# Substitutions in a minibinder for acyl-CoA-binding protein

The target was the acyl-CoA-binding protein of a Deltaproteobacteria bacterium.

Target sequence: MVLNDDFKSAAERVTQLPKRPPNDILLQLYALFKQSTVGDVTGDRPGFADFEGRAKFDAWNKLQGKSADEAKQEYISLVEKLEQDAAG

Starting binder sequence: SEEEKEKLILYKKLKFFLQIHSDNPKQARAIVEVFAGLINGEPAKEVLKKLKGIDKKIKKQIKELIRNRKKYKNPKEIFKELVDVFLDNQ

Computed backbone of the complex, before any changes:
């Protein structure tokens, strides 16, 4: 209950970050979000011309086996770190 | 104007949010277009057209939001409702 509320809050707060995070951090946020909401990635890696789709698939695939609760906590922690870095 | 600045900020924030969290570019664009239509006062009939080709579950919830638009007093409320609809369907 509290974890799901904290996770949704963190996702909403991403919109409040003052600067766009680097691409590797955006991929981490994406991957943790998908692992949190869907679980392990399924299907085939996108075709080689789909650079963004491949990067997203690869980032998500690295989290294979991570539980939804672990992924939610890591997502929250990453957002909190970004908020902390923006404050400093 | 300050109102137009707020609309633009929220529009960019919604695009950014969906860029991070969505696997479905067509659906993401439709949600952004619905937001723009609602905050600019477009008729419900025209806003509903923007949902063409979207998944049934999220489409139904957004249709209800469009039909109940009178409940939302400012662009921030519409922004929050669309973010909630997206998150609730993940």
């Amino acid at each position: 209950m509290v974890l799901n509320d904290d996770f949704k809050s963190a996702a909403e707060r991403v919109t409040q970050l003052p600067k766009r995070p680097p691409n590797d951090i955006l991929l981490q946020l994406y991957a943790l979000f998908k692992q949190s909401t869907v679980g392990d990635v399924t299907g085939d890696r996108p075709g080689f011309a789909d650079f963004e789709g491949r990067a997203k698939f690869d980032a998500w695939n690295k989290l294979q086996g991570k539980s939804a609760d672990e992924a939610k906590q890591e997502y929250i922690s990453l957002v909190e770190k970004l908020e902390q870095d923006a404050a400093g | 104007s300050e109102e137009e600045k707020e609309k633009l900020i929220l529009y960019k924030k919604l695009k950014f949010f969906l860029q991070i969290h969505s696997d479905n570019p067509k659906q993401a664009r439709a949600i952004v277009e619905v937001f723009a239509g609602l905050i600019n006062g477009e008729p419900a009939k025209e806003v509903l057209k923007k949902l063409k080709g979207i998944d049934k579950k999220i489409k139904k919830q957004i249709k209800e939001l469009i039909r109940n638009r009178k409940k939302y007093k400012n662009p921030k409320e519409i922004f929050k409702e669309l973010v909630d609809v997206f998150l609730d369907n993940q």

All structures were computer models, and every effect on binding was predicted from them rather than measured.

Variant 1. The starting binder received p.Lys13Gln in helix 1 and p.Val83Met in helix 5. Lys13 had rested against target Thr15, while Val83 had hardly reached target Glu12. Predicted affinity was higher, and this variant became the baseline. Gln13 kept the Thr15 contact, and Met83 lay against Glu12. Nearby packing shifted, and binder Asp84 was no longer close to the similarly charged Glu12. Longer reach and less repulsion may have helped, although the two substitutions were not tested separately.

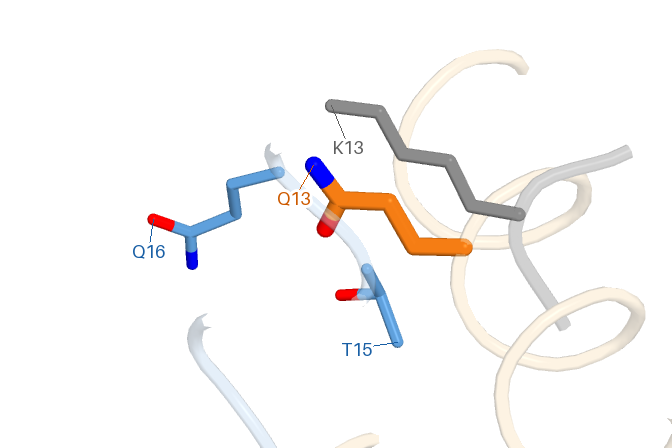
The p.Lys13Gln substitution beside target Thr15 and Gln16, with the old side chain in gray, the new one in orange and target residues in blue. Here and below, any dashes link polar atoms that lie close in one sampled model; some don't hold up in repeat predictions, and the text doesn't count them.

Variant 2. A loop substitution, p.Asp23Gln, was paired with p.Phe79Glu in helix 5. Asp23 had hydrogen-bonded to target Tyr30 and formed a salt bridge with target Lys34, and Phe79 had touched target Glu12. The predicted effect was strongly negative, and the baseline stood. No reliable binding arrangement emerged, so new contacts could not be assigned. One possible cause was repulsion between the new glutamate and Glu12.

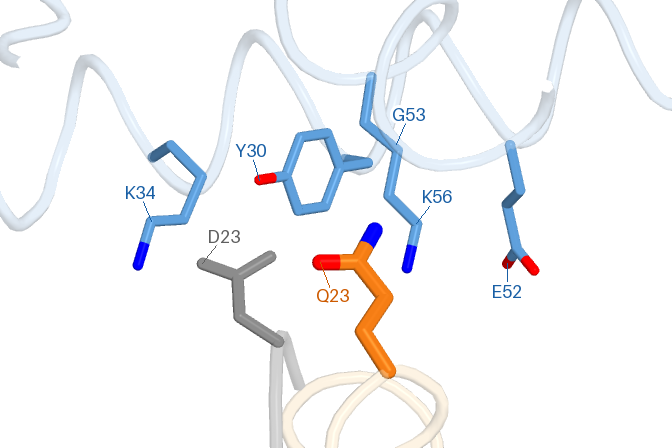
The p.Asp23Gln substitution, superimposed on the baseline pose, near target Tyr30, Lys34 and Lys56.

Variant 3. Helix 1 received p.Phe17Trp and p.Ile20Met. Phe17 had lain against target Ala11 and Thr15, and Ile20 against target Val14 and Leu26. The variant came out far behind in the prediction and was dropped. Both new residues kept those contacts, while Trp17 added a hydrogen bond to the Ala11 backbone and Met20 reached target Leu29. Binder Phe16 lost touch with Thr15, but the contacts did not explain so large a setback.

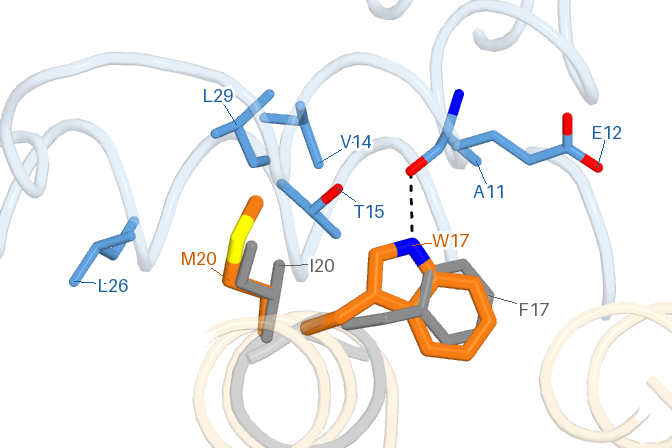
The p.Phe17Trp and p.Ile20Met substitutions among target Ala11, Val14, Thr15, Leu26 and Leu29.

Variant 4. Two binder glutamines became aromatic through p.Gln19Trp and p.Gln90Phe. Gln19, in helix 1, had only grazed target Arg20, while the C-terminal Gln90 had rested on target Phe33 and Thr37. The pair was predicted to diminish binding greatly and was not kept. Trp19 contacted target Leu26, Leu27, Glu52 and Lys56, with hydrogen bonds to the last two, and Phe90 retained its predecessor's partners. The broader contact did not account for the result, though accommodating bulky rings may have carried a cost.

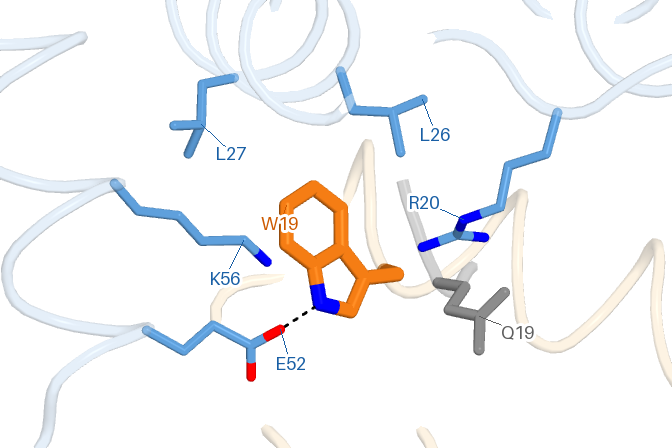
The p.Gln19Trp substitution with target Arg20, Leu26, Leu27, Glu52 and Lys56.

Variant 5. This variant combined p.Gln19Glu with p.Lys80Arg. Gln19 had sat at the edge of target Arg20, and Lys80, in helix 5, had formed a salt bridge with target Glu12. The design was predicted to bind better and became the baseline. Glu19 formed a salt bridge with Arg20, while Arg80 kept the bridge to Glu12 and also packed against it. Better charge pairing, closer packing or both could have supplied the gain.

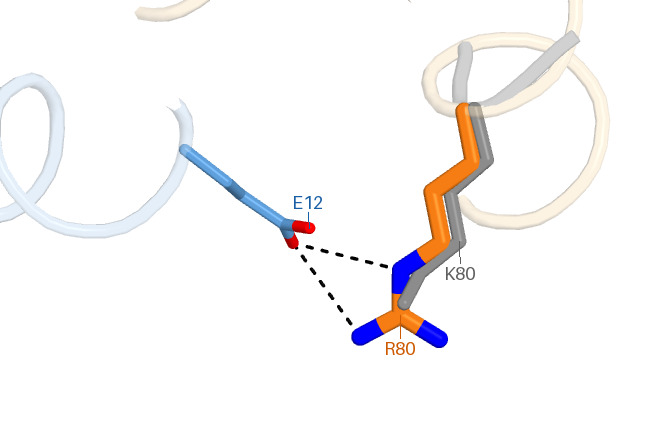
The p.Lys80Arg substitution beside target Glu12.

Variant 6. The substitutions p.Phe17Arg and p.Met83His placed polar side chains on helices 1 and 5. Phe17 had covered target Ala11 and Thr15, and Met83 had leaned on target Glu12. Predicted affinity was much lower, so the baseline was retained. The binder could not be placed on the target with confidence. A charged arginine probably suited the small, partly nonpolar patch under Phe17 poorly, although losing the methionine may also have mattered.

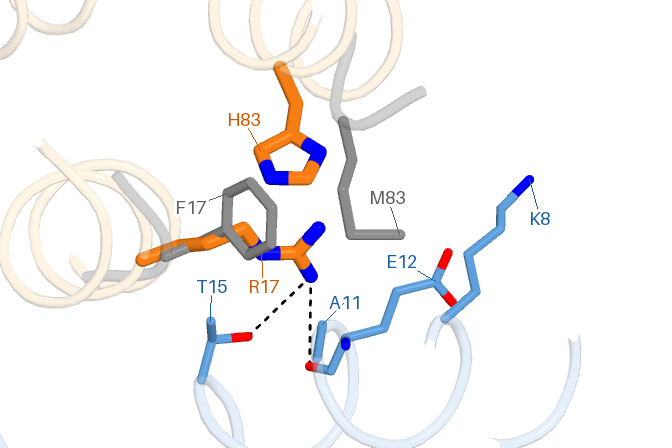
The p.Phe17Arg and p.Met83His substitutions near target Lys8, Ala11, Glu12 and Thr15.

Variant 7. Next came p.Glu19Phe and p.Gln90Ala. Glu19 had paired with target Arg20, and Gln90 had touched target Phe33 and Thr37. The variant came out behind in the prediction and was set aside. Phe19 lay against Arg20 without a salt bridge, and Ala90 still reached Phe33 and Thr37. Either the lost charge pair or the smaller surface of alanine could have been responsible.

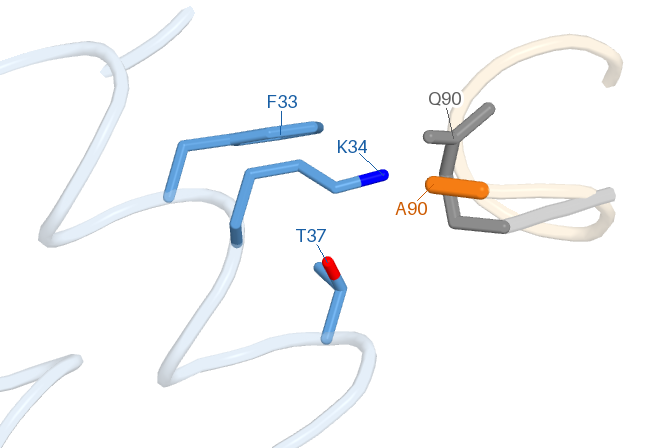
The p.Gln90Ala substitution with target Phe33, Lys34 and Thr37.

Variant 8. Two side chains were exchanged for their isomers by p.Ile58Leu and p.Leu87Ile. Ile58, in helix 4, had made no lasting contact with the target, whereas Leu87, in helix 5, had packed against target Lys8 and Phe33. The predicted effect was positive, and both substitutions entered the baseline. Leu58 likewise lacked a steady partner, and Ile87 touched the same residues as before. The contacts left the gain unexplained, though altered branching might have improved the fit within the binder or against the target.

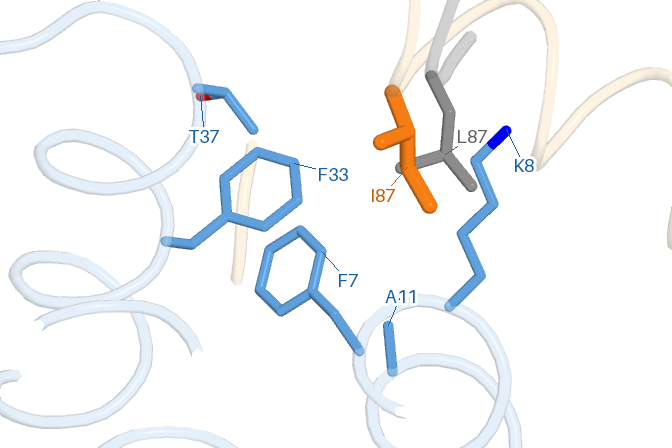
The p.Leu87Ile substitution among target Phe7, Lys8, Ala11 and Phe33.

Variant 9. Here p.Phe16Tyr accompanied p.Asp23Gln. Phe16, in helix 1, had nestled among target Thr15, Arg20, Pro21 and Leu26, and Asp23 had engaged target Tyr30 and Lys34. Predicted affinity was about the same, and the baseline stayed. Tyr16 kept only Thr15, and Gln23 held the Tyr30 hydrogen bond without the Lys34 salt bridge. A new backbone hydrogen bond between binder Glu19 and target Lys56 may have offset these losses. The tolerance of Gln23 suggested that p.Phe79Glu had been the greater problem in variant 2.

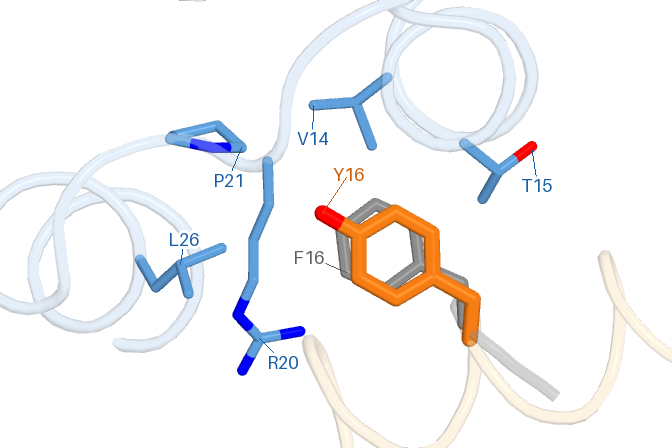
The p.Phe16Tyr substitution among target Thr15, Arg20, Pro21 and Leu26.

Variant 10. The binder received p.Gln13Ser and p.Gln90Tyr. Gln13 had rested on target Thr15, and Gln90 in this baseline had hydrogen-bonded to target Lys34 as well as touching Phe33 and Thr37. This design was predicted to bind worse and was discarded. Ser13 scarcely reached Thr15, and Tyr90 made only a backbone hydrogen bond to Lys34. The lost packing apparently outweighed new contacts between binder Phe17 and target Phe33 and between binder Asp84 and target Lys8.

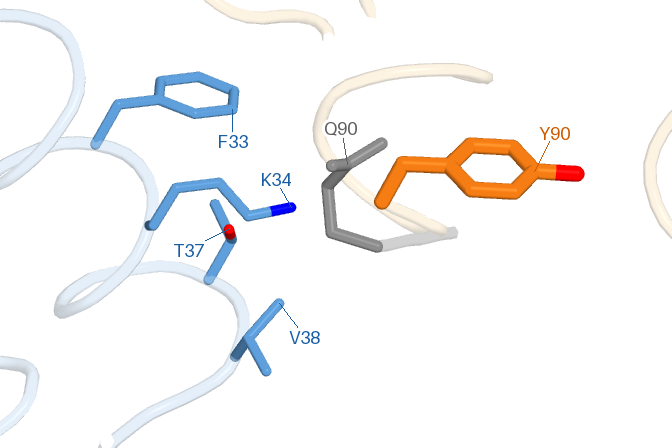
The p.Gln90Tyr substitution beside target Phe33, Lys34, Thr37 and Val38.

Variant 11. Neighbors in helix 5 became amides through p.Ile87Gln and p.Asp88Asn. Ile87 had contacted target Lys8 and Phe33, and Asp88 had formed a salt bridge with that lysine. The substitutions were predicted to diminish binding, and neither was kept. Gln87 retained only Phe33, and Asn88 had no stable partner. Binder Asp84 took up a bridge to Lys8 and binder Phe17 reached Phe33, but these seemingly did not make up for the lost nonpolar packing, the lost charge or both.

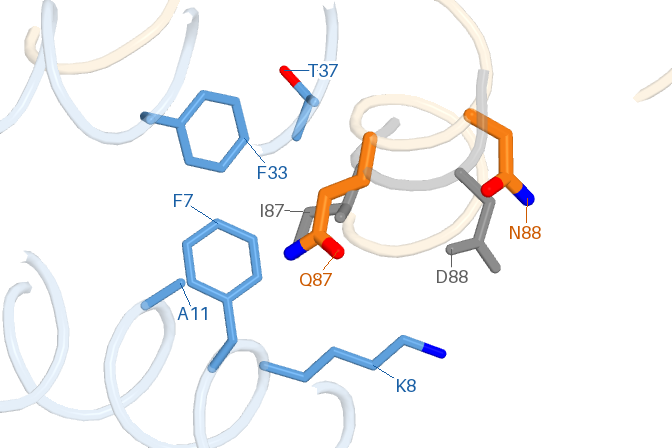
The p.Ile87Gln and p.Asp88Asn substitutions near target Lys8, Ala11 and Phe33.

Variant 12. This variant joined p.Glu19Asp to p.Phe86Glu. Glu19 had bridged to target Arg20, and Phe86, in helix 5, had lain against target Phe33. Predicted affinity was lower, leaving the baseline in place. Asp19 preserved the salt bridge, but Glu86 made no lasting contact. Binder Phe17 and His21 gained packing against target Phe33 and Tyr75, respectively. Replacing an aromatic partner of Phe33 with a carboxylate was the likelier cause, although it was not tested alone.

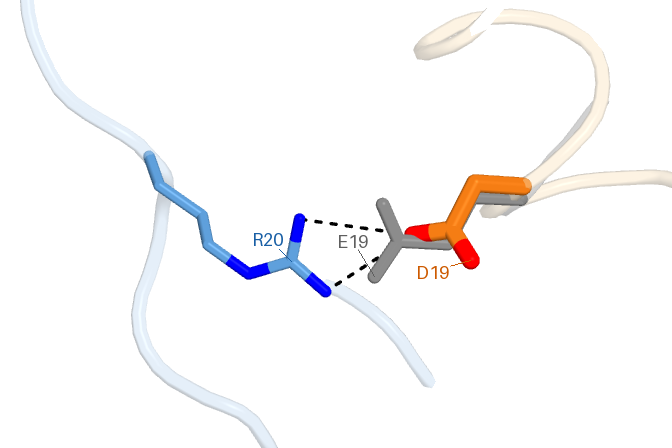
The p.Glu19Asp substitution beside target Arg20.

Variant 13. Aliphatic side chains were introduced by p.Glu19Leu and p.Phe79Ile. Glu19 had paired with target Arg20, and Phe79 had touched target Glu12. The variant came out roughly level in the prediction and was not adopted. Leu19 only brushed target Arg20 and Lys56, Ile79 had no steady contact, and binder Ile20 gained target Leu29. Neither the Arg20 salt bridge nor the ring at position 79 therefore seemed essential, though the added packing may have compensated.

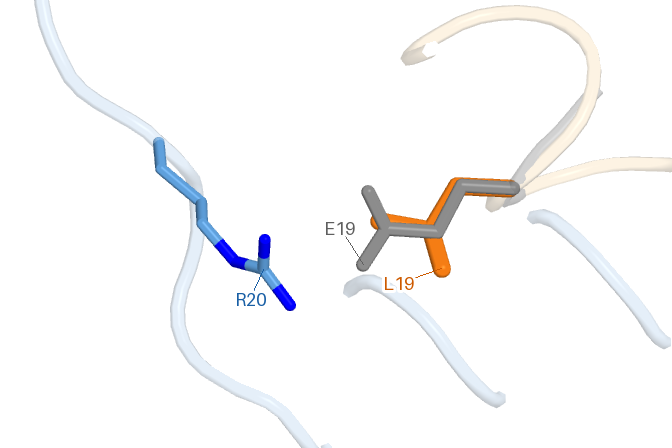
The p.Glu19Leu substitution next to target Arg20.

Variant 14. The substitution p.Gln13Arg was combined with p.Asp23Gln. Gln13 had contacted target Thr15, and Asp23 had engaged target Tyr30 and Lys34. The predicted effect was about neutral, so the baseline remained. Arg13 formed a salt bridge with target Glu12, hydrogen-bonded to Thr15 and reached target Gln16. Gln23 again kept Tyr30 and gave up Lys34, and the backbone bond between binder Glu19 and target Lys56 reappeared. Gains and losses may have cancelled, or each may have been small.

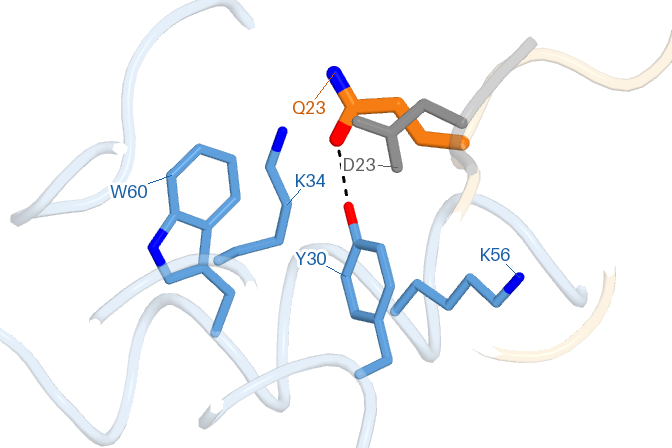
The p.Asp23Gln substitution with target Tyr30, Lys34, Lys56 and Trp60.

Variant 15. The next pair was p.Phe17Lys and p.Gln90Ile. Phe17 had rested on target Ala11 and Thr15, and Gln90 had met target Phe33, Lys34 and Thr37. The design was predicted to bind far worse and was rejected. Modeling gave no trustworthy placement from which to read contacts. The resemblance to variant 6 suggested that position 17 tolerated a positive charge poorly, but the loss of Gln90 could have contributed.

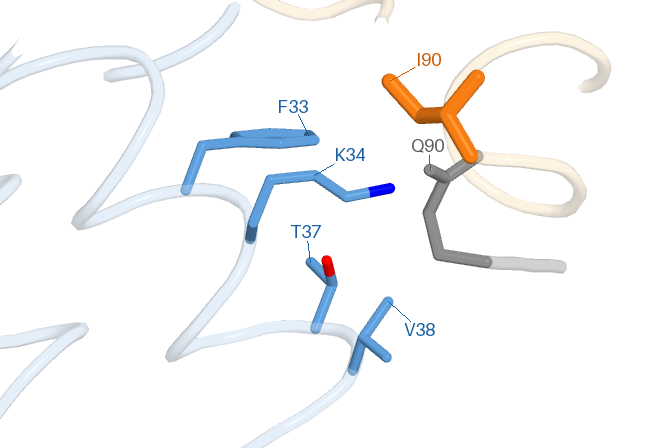
The p.Gln90Ile substitution near target Phe33, Lys34, Thr37 and Val38.

Variant 16. Arginines were introduced by p.Gln13Arg and p.Gln90Arg. Gln13 had touched target Thr15, while Gln90 had packed against target Phe33 and Thr37 and hydrogen-bonded to Lys34. The predicted effect was negative, and the baseline was kept. Arg13 made the same contacts as in variant 14, but Arg90 merely skimmed target Lys34, Thr37 and Val38. That comparison pointed toward position 90, where arginine lost the glutamine's contacts and may have been repelled by Lys34.

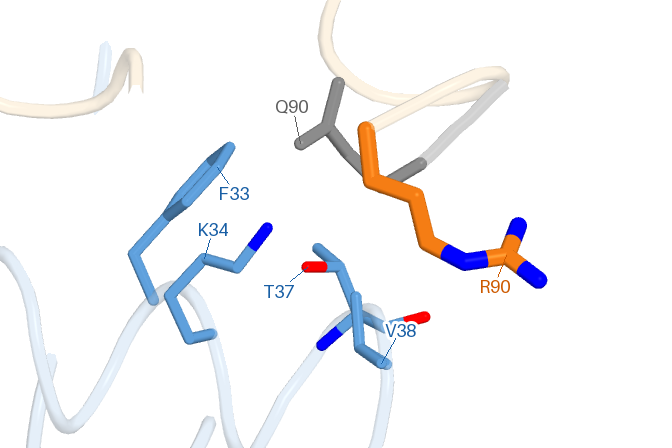
The p.Gln90Arg substitution with target Phe33, Lys34, Thr37 and Val38.

Variant 17. Two charges on helix 5 were removed by p.Arg80Ser and p.Asp84Asn. Arg80 had lain against target Glu12 in a salt bridge, and Asp84 had only just reached target Lys8. Predicted affinity was essentially unchanged, and the baseline stood. Ser80 and Asn84 made only glancing contact with Glu12 and Lys8, respectively. The bridge may have been worth little, as is common for ion pairs exposed to water, or the substitutions may have offset each other.

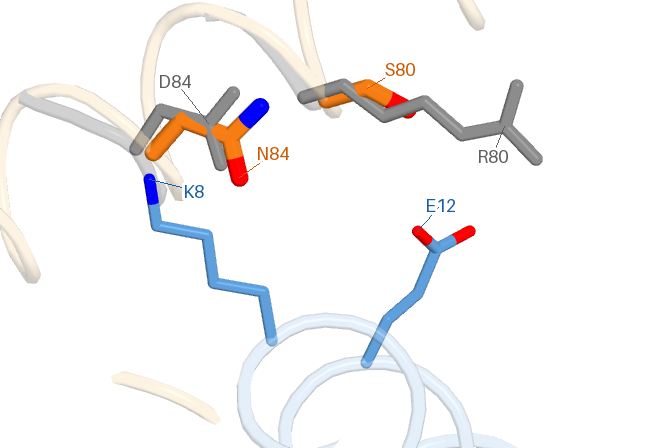
The p.Arg80Ser and p.Asp84Asn substitutions beside target Lys8 and Glu12.

The best design overall was variant 8, which carried p.Lys13Gln, p.Gln19Glu, p.Ile58Leu, p.Lys80Arg, p.Val83Met and p.Leu87Ile. Its predicted affinity was far higher than that of the starting binder, and its interface was modeled with confidence.

Final binder sequence: SEEEKEKLILYKQLKFFLEIHSDNPKQARAIVEVFAGLINGEPAKEVLKKLKGIDKKLKKQIKELIRNRKKYKNPKEIFRELMDVFIDNQ

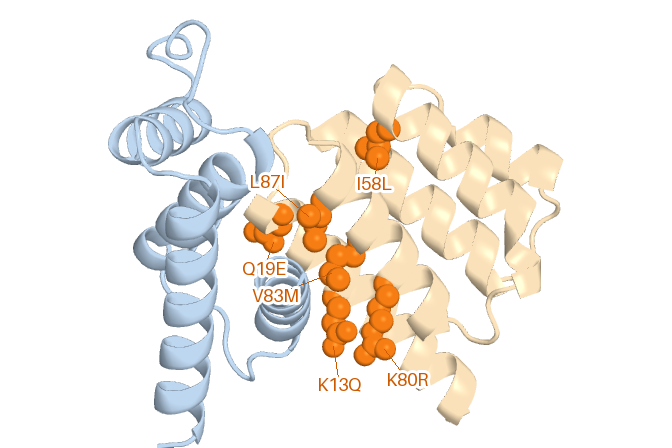
The whole final complex, with the target in pale blue, the binder in pale orange and the side chains that differ from the start as orange spheres.

The predictions favored a binder that met this target with nonpolar side chains from helices 1 and 5. On helix 1, Phe17 covered target Ala11 and Thr15, while Phe16 and Ile20 met target Leu26. On helix 5, Phe86 and Ile87 lay against target Phe33, and Met83 reached target Glu12. Polar contacts completed the interface: binder His21, Ser22 and Asp23 hydrogen-bonded to target Tyr75, Lys56 and Tyr30, respectively, and binder Asp88 paired with target Lys8. Glutamine appeared best suited to binder position 90, where it combined packing with a hydrogen bond to target Lys34, and every variant that replaced it fell behind.

Binder Glu19 and Arg80, opposite target Arg20 and Glu12, were favored together, yet each was later replaced in a variant with little predicted change. Tyr16, Gln23 and Arg13 also seemed tolerated in the binder. The predictions disfavored variants with a positive charge or tryptophan at binder position 17, an aromatic ring at 19, glutamate at 79 or 86, or amides at 87 and 88. Because all substitutions came in pairs, these preferences remained inferences. On the whole, the predictions favored preserving the nonpolar packing and refining it with modest substitutions over adding bulky rings to gain contacts.